# Nanobody recognition of the UPF0213 protein YsiG

The target is the UPF0213 protein YsiG from Lactococcus lactis subsp. lactis.

Target sequence: MNQYFTYILQCSDKTLYCGYTTDLEKRLATHNSGKGAKYTKTRLPVKLLASVDFDNKNDAMSCEWWFKHKLVRKQKLSLIKNDLIKEKFIEYLELKQKKNIHLK

Starting nanobody, numbered sequentially along the chain: DVQLVESGGGLVQPGGSLRLSCAASGFTFSSYNMGWFRQAPGKEREFIGAIRRGSDSTYYAVSEKGRFTISRDNSKNTLYLQMNSLRPEDTAVYYCAALRPSTFTELEELYDYWGQGTLVTVSS

Predicted complex (target, then binder):
């Protein structure tokens, strides 16, 4: 079974980092070794707050983009704490499809 | 009713090994992600690691250095924690917990069901 993940880290300064991966354990080890992203290497250690799995790459990457660009910090924290990231992402996709239908 | 019951705790010498078990009932064990936590005297509960439903892929806390292994046996509704090269600082109450399948997380507040814990003491 192929697994694709959108994941969210809490950095040492309490800021959030959102990423995409096919291997959570390896990616987190890479982050905490200082070989991950530029943002996280100066904010170690990082801690996994949430990960959402998908059966395809497109959805996981779209969820990462949506989380990073369509939400403010208060919304991000609320979705993490209430385990609603996947549900709200799916709602976003359905709304986007309705807009596309109406534009035709 | 949901129950998680840990067992296998006890006294062990530094350098020793111990395997903990967590027997589950009252829910569909194979449908849940499962995690292990521990709480040392006077400290906050800390995440050890978790195992995903279905694929059985595992994730371990950064502080864990390859000494612990999580596994599960869905036919026996049992979660395991194999602990090797034990040190006095591993002394703690160890808890298993069940997590709904929608996420995979270190956050204890998202885990739905908890066991009562089993004490592990590492001392000479």
């Amino acid at each position: 079974m192929n697994q694709y993940f959108t994941y969210i880290l809490q950095c040492s300064d309490k800021t959030l980092y959102c990423g995409y991966t096919t291997d959570l354990e390896k990616r987190l080890a890479t982050h905490n070794s200082g070989k991950g992203a530029k943002y996280t290497k100066t904010r170690l250690p990082v801690k996994l707050l949430a990960s959402v799995d998908f059966d395809n790459k497109n959805d996981a990457m779209s969820c990462e983009w949506w989380f990073k660009h369509k939400l403010v910090r208060k919304q991000k924290l609320s979705l993490i704490k209430n385990d609603l990231i996947k549900e709200k992402f799916i709602e976003y996709l359905e709304l986007k499809q309705k807009k596309n239908i109406h534009l035709k | 009713d949901v129950q998680l019951v840990e067992s296998g705790g006890g006294l062990v010498q530094p350098g020793g090994s111990l395997r903990l078990s967590c027997a589950a009932s009252g829910f569909t064990f194979s449908s849940y992600n499962m995690g292990w936590f521990r709480q040392a005297p006077g400290k906050e509960r800390e995440f050890i690691g978790a195992i995903r439903r279905g694929s059985d892929s595992t994730y371990y806390a950064v502080s864990e250095k390859g000494r612990f292994t999580i596994s599960r046996d869905n036919s026996k509704n049992t979660l395991y924690l194999q602990m090797n090269s034990l040190r006095p600082e591993d002394t703690a109450v160890y808890y298993c917990a069940a997590l709904r399948p929608s996420t995979f997380t270190e956050l204890e507040e998202l885990y739905d069901y908890w066991g009562q814990g089993t004490l592990v003491t590492v001392s000479s």

All structures and binding effects described here come from computation rather than experiment.

## Mutant 1: R52F + S102K + T103K

In the nanobody's CDR2, R52 rests against target F5 and forms a salt bridge with target D53. In CDR3, S102 hydrogen-bonds to target D83, while T103 touches D83 and bonds to the backbone of target S51.

Predicted affinity falls sharply, and the start remains the running best. No reliable binding mode emerges. Lost polar contacts are a plausible cause, but no single edit can be blamed.

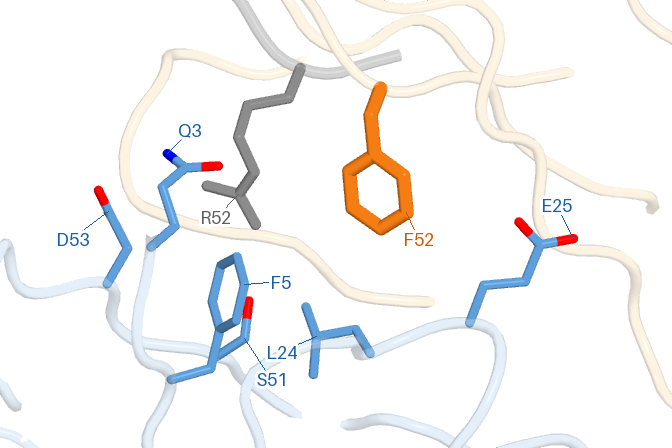
R52F is shown near target F5, S51 and D53, with the old side chain gray, the new one orange and target residues blue. Here and below, any dashes link polar atoms that lie close in one sampled model; the text counts only contacts that most of the models share.

## Mutant 2: R52W

Tryptophan replaces the arginine that meets target F5 and D53.

The mutant probably ranks lower and is set aside. W52 lies against target Q3, F5 and D53 and hydrogen-bonds to D53, and CDR3 picks up contacts with target I80, N82 and K86. These additions may fail to repay the loss of the charge pair.

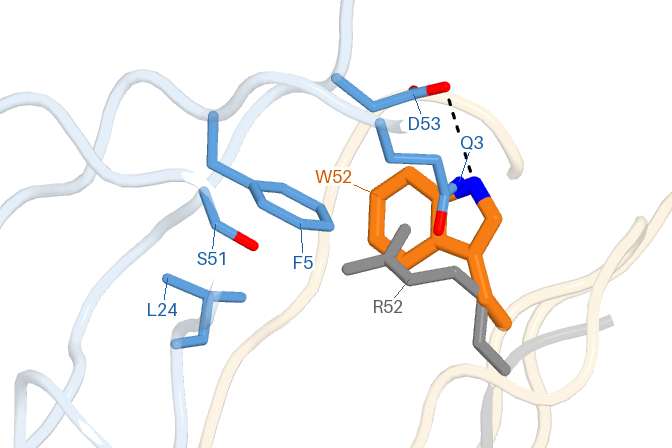
R52W is shown with target Q3, F5 and D53.

## Mutant 3: R100Y + F104S + E106V

In CDR3, R100 only grazes target D83. Binder F104 touches target L24 and pairs backbone to backbone with target S51. Binder E106 lies against target K47 and L48 and hydrogen-bonds to the L48 backbone through both main chain and side chain.

The modelled interface deteriorates severely, so the edits are dropped. The nanobody cannot be placed with confidence. Valine cannot supply the glutamate's side-chain bond, which may be part of the reason.

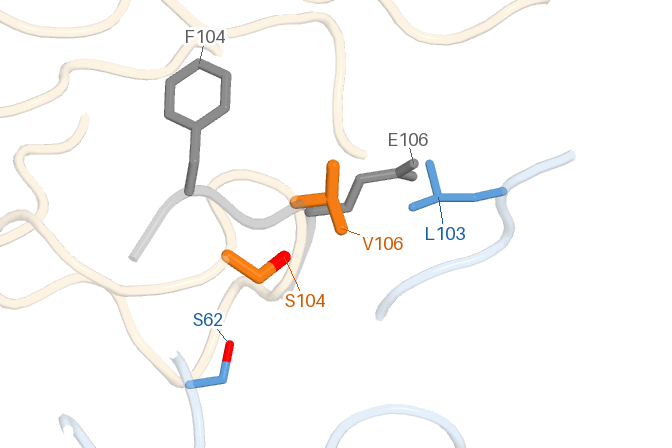
F104S + E106V is shown with target S62 and L103, with the old binder laid onto the new pose.

## Mutant 4: Y59V + F104Y + L107F

Y59 in CDR2 covers target E25, L28 and L48. In CDR3, F104 meets target L24 and S51, and L107 leans on target L49.

This combination ranks far lower and is discarded. With no dependable pose, lost packing at position 59 cannot be distinguished from possible crowding in CDR3.

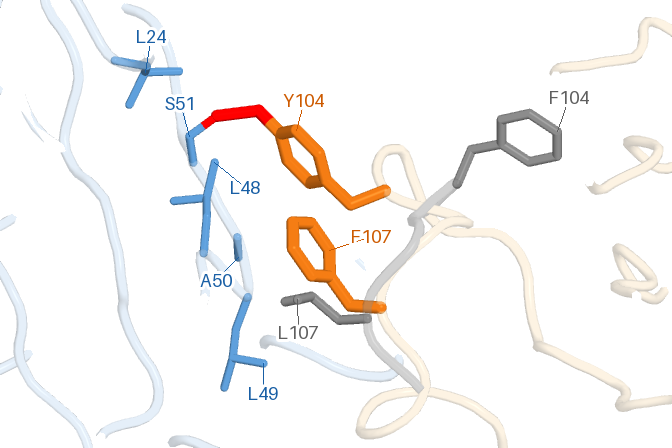
F104Y + L107F is shown with target L24, L48, L49 and S51, with the old binder superimposed on the new pose.

## Mutant 5: T103S + L107V + L110Y

All three edits lie in CDR3. T103 bonds to the backbone of target S51 and touches target D83, L107 contacts target L49, and L110 contacts target K81.

Predicted affinity rises, and the mutant becomes the running best. S103 keeps the S51 bond, V107 reaches target K47 as well as L49, and Y110 spreads across target L49, I80 and K81. Binder Y60 and R100 gain hydrogen bonds to target E25 and K81, respectively, while binder R52 lets go of F5 and D53. The tyrosine's broader cover of a largely nonpolar patch may help, although the gain belongs to the edits jointly.

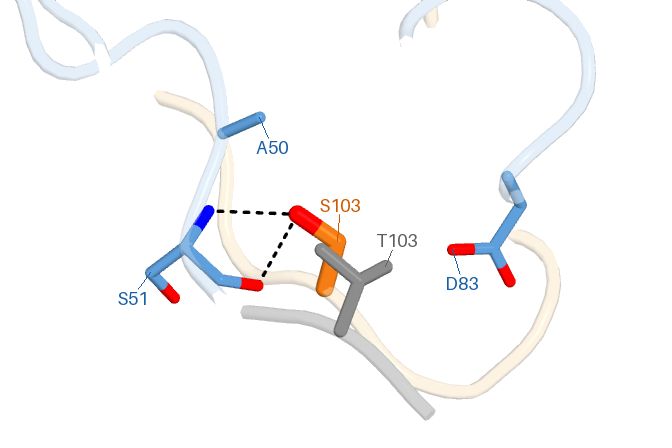
T103S is shown with target A50, S51 and D83.

## Mutant 6: R100Q + V107Y + E109Q

Binder R100 bonds to the backbone of target K81 and touches target D83. V107 sits on target K47 and L49, while E109, also in CDR3, has no lasting contact.

The edits are predicted to diminish binding and are not kept. Q100 loses the K81 bond and only brushes D83. Y107 adds contact with target Q10 and L48, including a hydrogen bond to Q10, but binder T105 stops packing against L49. Binder R52 regains its salt bridge as Y60 loses its hydrogen bond, suggesting a shift to a less favorable seating.

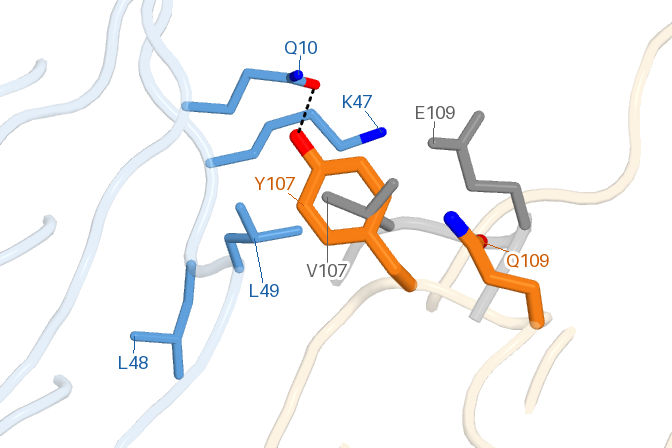
V107Y + E109Q is shown with target Q10, K47, L48 and L49.

## Mutant 7: P101Y + S102K + E106L

In CDR3, P101 skims target D83 and S102 hydrogen-bonds to it. E106 holds the target strand at K47 and L48.

A steep fall in predicted affinity leaves the running best unchanged. No convincing complex forms in the model. Leucine's inability to make the glutamate's side-chain bond may contribute, as may the extra bulk near D83.

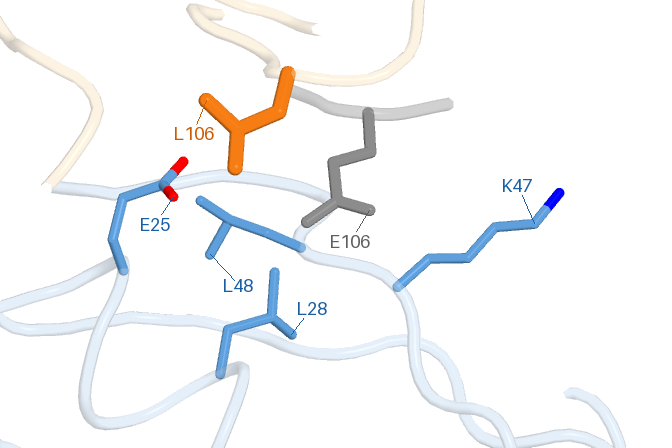
E106L is shown with target E25, L28, K47 and L48.

## Mutant 8: T105S

T105 in CDR3 hydrogen-bonds to the backbone of target L48 and L49 and rests against L49.

The mutant ranks about level with the running best, and threonine stays. S105 retains the bond and packing at L49 but not the bond to L48. Nearby, binder S102 and S103 gain bonds to the same strand. The hydroxyl thus seems to preserve much of the role, with the methyl group adding little.

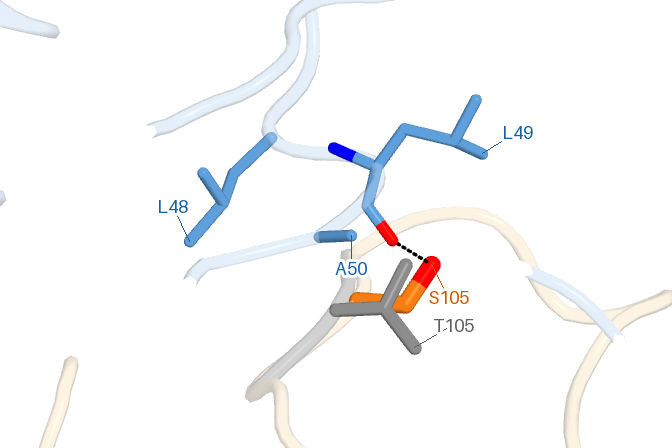
T105S is shown with target L48, L49 and A50.

## Mutant 9: S103T

Binder S103, which bonds to the backbone of target S51, reverts to threonine.

Predicted affinity probably falls, so serine is retained. T103 loses the bond and makes only glancing contact with target L49, I80 and D83. Threonine does make this bond in the starting design, so its methyl group may be awkward only alongside V107 and Y110.

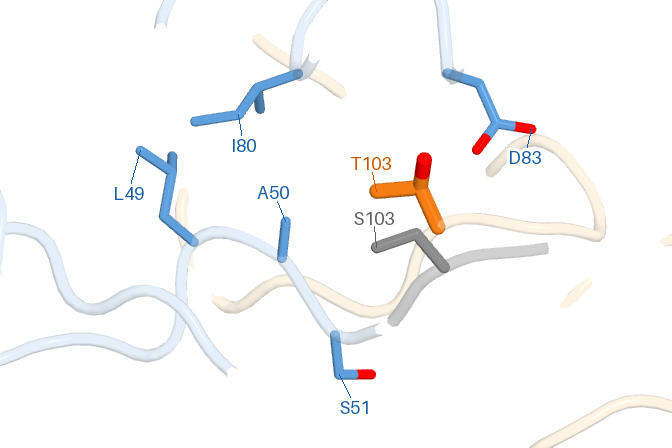
S103T is shown with target L49, S51, I80 and D83.

## Mutant 10: T58Y + E106W + Y110Q

T58 in CDR2 scarcely reaches target E25. Binder E106 engages target K47 and L48, and Y110 spans target L49, I80 and K81.

The mutant ranks far below the running best and is dropped. Its placement is uncertain. Disturbing a strand contact and a nonpolar patch together could account for the loss.

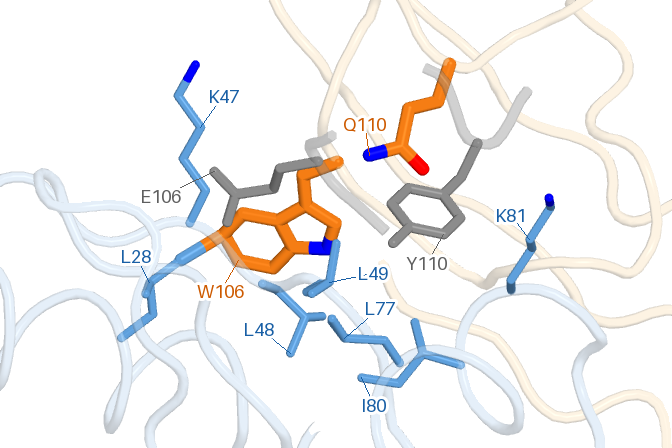
E106W + Y110Q is shown with target K47, L48, L49, I80 and K81.

## Mutant 11: Y110D

Aspartate replaces the binder tyrosine lying over target L49, I80 and K81.

This edit alone is predicted to diminish binding greatly, and Y110 stays. No trustworthy pose remains. A short, charged side chain probably cannot cover the leucine and isoleucine, and would be costly to remove from water even with a lysine nearby.

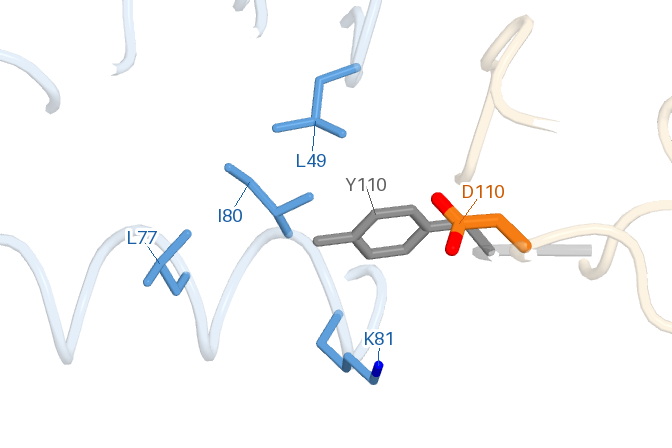
Y110D is shown with target L49, L77, I80 and K81.

## Mutant 12: S55G

S55 lies in CDR2 and makes no persistent contact with the target.

Predicted affinity rises greatly, and S55G joins the running best. G55 has no steady contact either, although binder S103 now packs against target S51 and V107 against target Q10. These small changes do not explain so large a gain. Glycine permits backbone angles unfavorable to other residues and might let the loop relax.

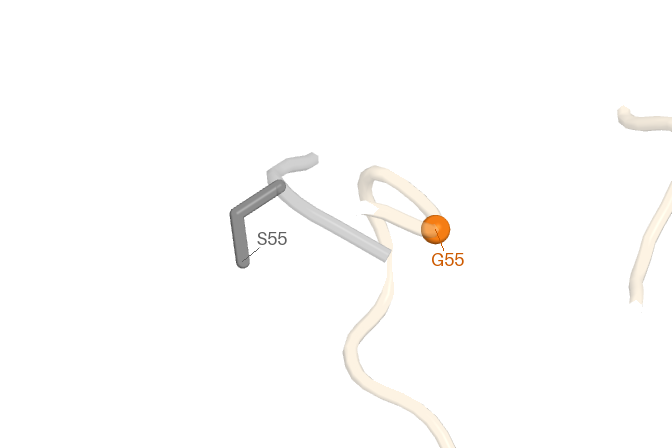
S55G is shown with the old binder laid onto the new pose and no target residue close enough to draw.

## Mutant 13: F104W + T105I + Y110M

In the running best, F104 only brushes target L48, L49 and A50. Binder T105 bonds to the backbone of L48 and L49, and Y110 covers target L49, I80 and K81.

The modelled interface deteriorates drastically, and none of the edits is kept. No well-defined pose is found. Isoleucine lacks the hydroxyl shared by threonine and serine, and methionine lacks tyrosine's flat ring. Either loss could matter, as could the tryptophan's bulk.

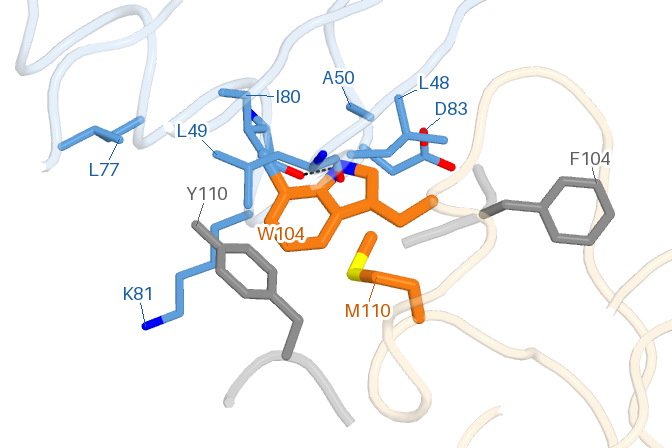
F104W + Y110M is shown with target L48, L49, A50, I80 and K81.

## Mutant 14: Y59V + S103Y + E106W

Binder Y59 rests on target L24, E25 and L48. S103 fits against target A50 and S51, and both it and binder E106 hydrogen-bond to the target strand's backbone.

Predicted affinity falls a long way, and the running best stands. The model gives no secure docking. Large rings at 103 and 106 may keep CDR3 from approaching the strand, though their effect cannot be separated from that of Y59V.

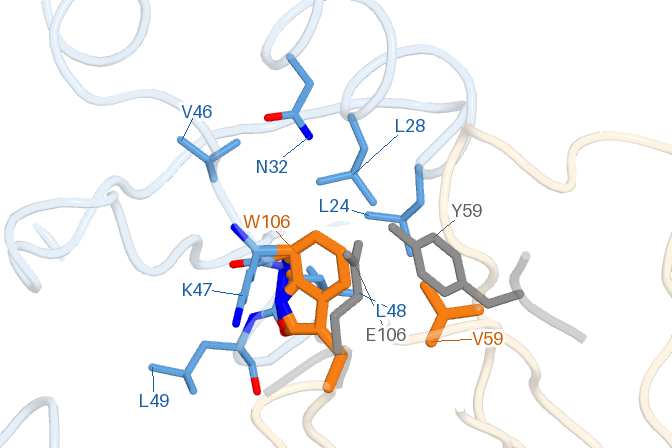
Y59V + E106W is shown with target L24, L28, K47 and L48.

## Mutant 15: P101I

P101 in CDR3 makes only marginal contact with target D83.

The edit is predicted to boost binding and is carried forward. I101 packs against target K81 and D83, and neighboring binder S102 now hydrogen-bonds to D83 through both backbone and side chain. Isoleucine offers more reach, and removing the proline ring may also let the loop align with the aspartate.

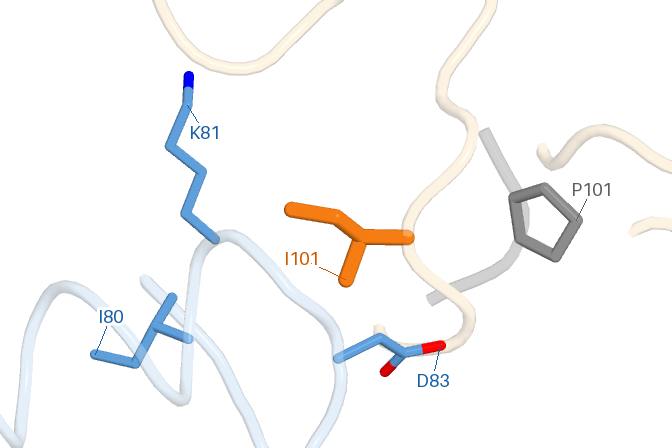
P101I is shown with target I80, K81 and D83.

## Mutant 16: V107H

Binder V107 nestles among target Q10, K47 and L49.

The histidine mutant ranks lower, so valine remains. H107 keeps these neighbors and adds a hydrogen bond to Q10, but binder S103 and T105 lose their bonds to the backbone of target S51 and L48, respectively. As in the mutant carrying Y107, a bond to Q10 comes with lost contact along the strand, suggesting that a ring here displaces the loop.

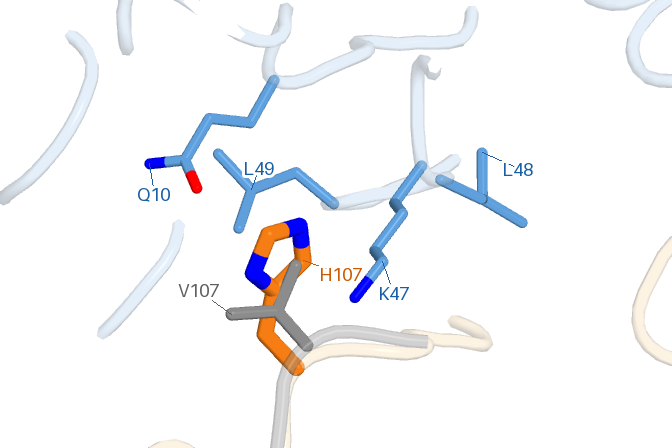
V107H is shown with target Q10, K47, L48 and L49.

## Mutant 17: F104I

Binder F104 lightly touches the target strand from L48 to S51.

Predicted affinity is essentially unchanged, and phenylalanine is kept. I104 makes similarly faint contact with target L48, L49 and A50. The aromatic ring appears dispensable in this background.

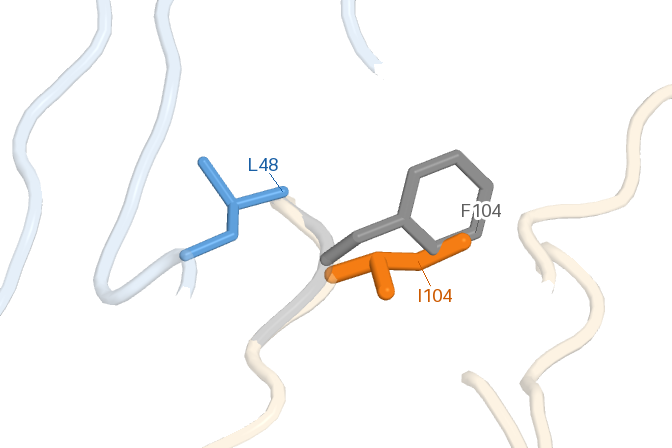
F104I is shown with target L48.

## Mutant 18: E106T

Binder E106 stretches along target K47 and L48 and hydrogen-bonds to the L48 backbone.

The mutant ranks far lower, and glutamate stays. T106 preserves both main-chain and side-chain bonding to L48 but loses the packing against K47 and L48. Binder V62 also parts from target A29, and I101 from target K81. Hydrogen bonding alone therefore seems insufficient, and glutamate probably suits the site by joining a polar tip to a chain long enough to pack.

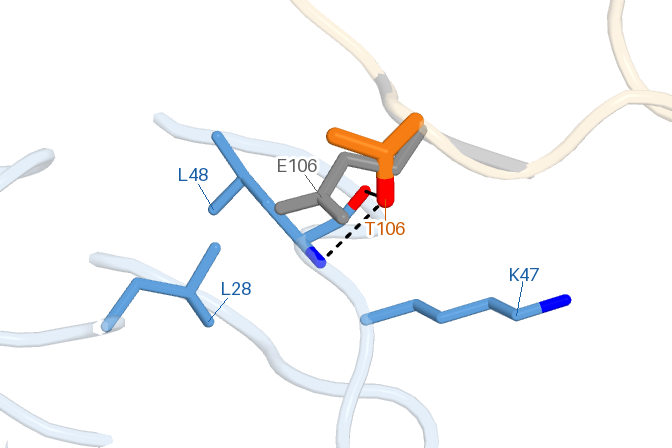
E106T is shown with target L28, K47 and L48.

## What YsiG wants from a binder

The best design overall carries S55G + P101I + T103S + L107V + L110Y. It ranks far higher than the start, and its interface is predicted with confidence.

Final sequence: DVQLVESGGGLVQPGGSLRLSCAASGFTFSSYNMGWFRQAPGKEREFIGAIRRGGDSTYYAVSEKGRFTISRDNSKNTLYLQMNSLRPEDTAVYYCAALRISSFTEVEEYYDYWGQGTLVTVSS

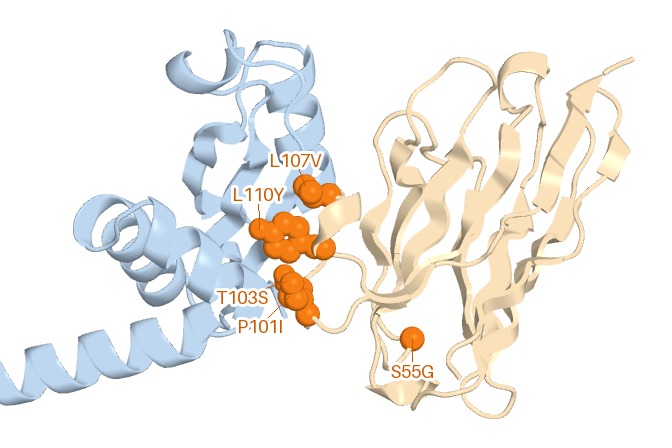
The final complex is shown with the target pale blue, the binder pale orange and side chains that differ from the start as orange spheres.

The predictions favor a CDR3 that hydrogen-bonds along the backbone of the target strand from L48 to S51. Small hydroxyl side chains suit this role: probably serine at binder position 103, and either threonine or serine at 105. Glutamate at 106 supplies both bonding and packing, while 104 accepts phenylalanine or isoleucine.

Around this core, the predictions favor tyrosine at 110 over target L49, I80 and K81, a compact valine at 107, and isoleucine at 101 next to a serine that bonds to target D83. Binder Y59, with framework residues Y60 and V62, meets the target helix bearing L24, E25 and A29, although no mutant tests any of them alone. Glycine is strongly preferred at binder position 55 despite making no steady contact.

The clearest things to avoid are aspartate at 110, threonine at 106 and histidine at 107. Combinations that put bulky residues at 102 or 103, or nonpolar ones at 105 or 106, also rank far lower, though the individual effects are unresolved. In these models, an extra hydrogen bond at the edge of the site does not appear to repay a looser fit along the strand.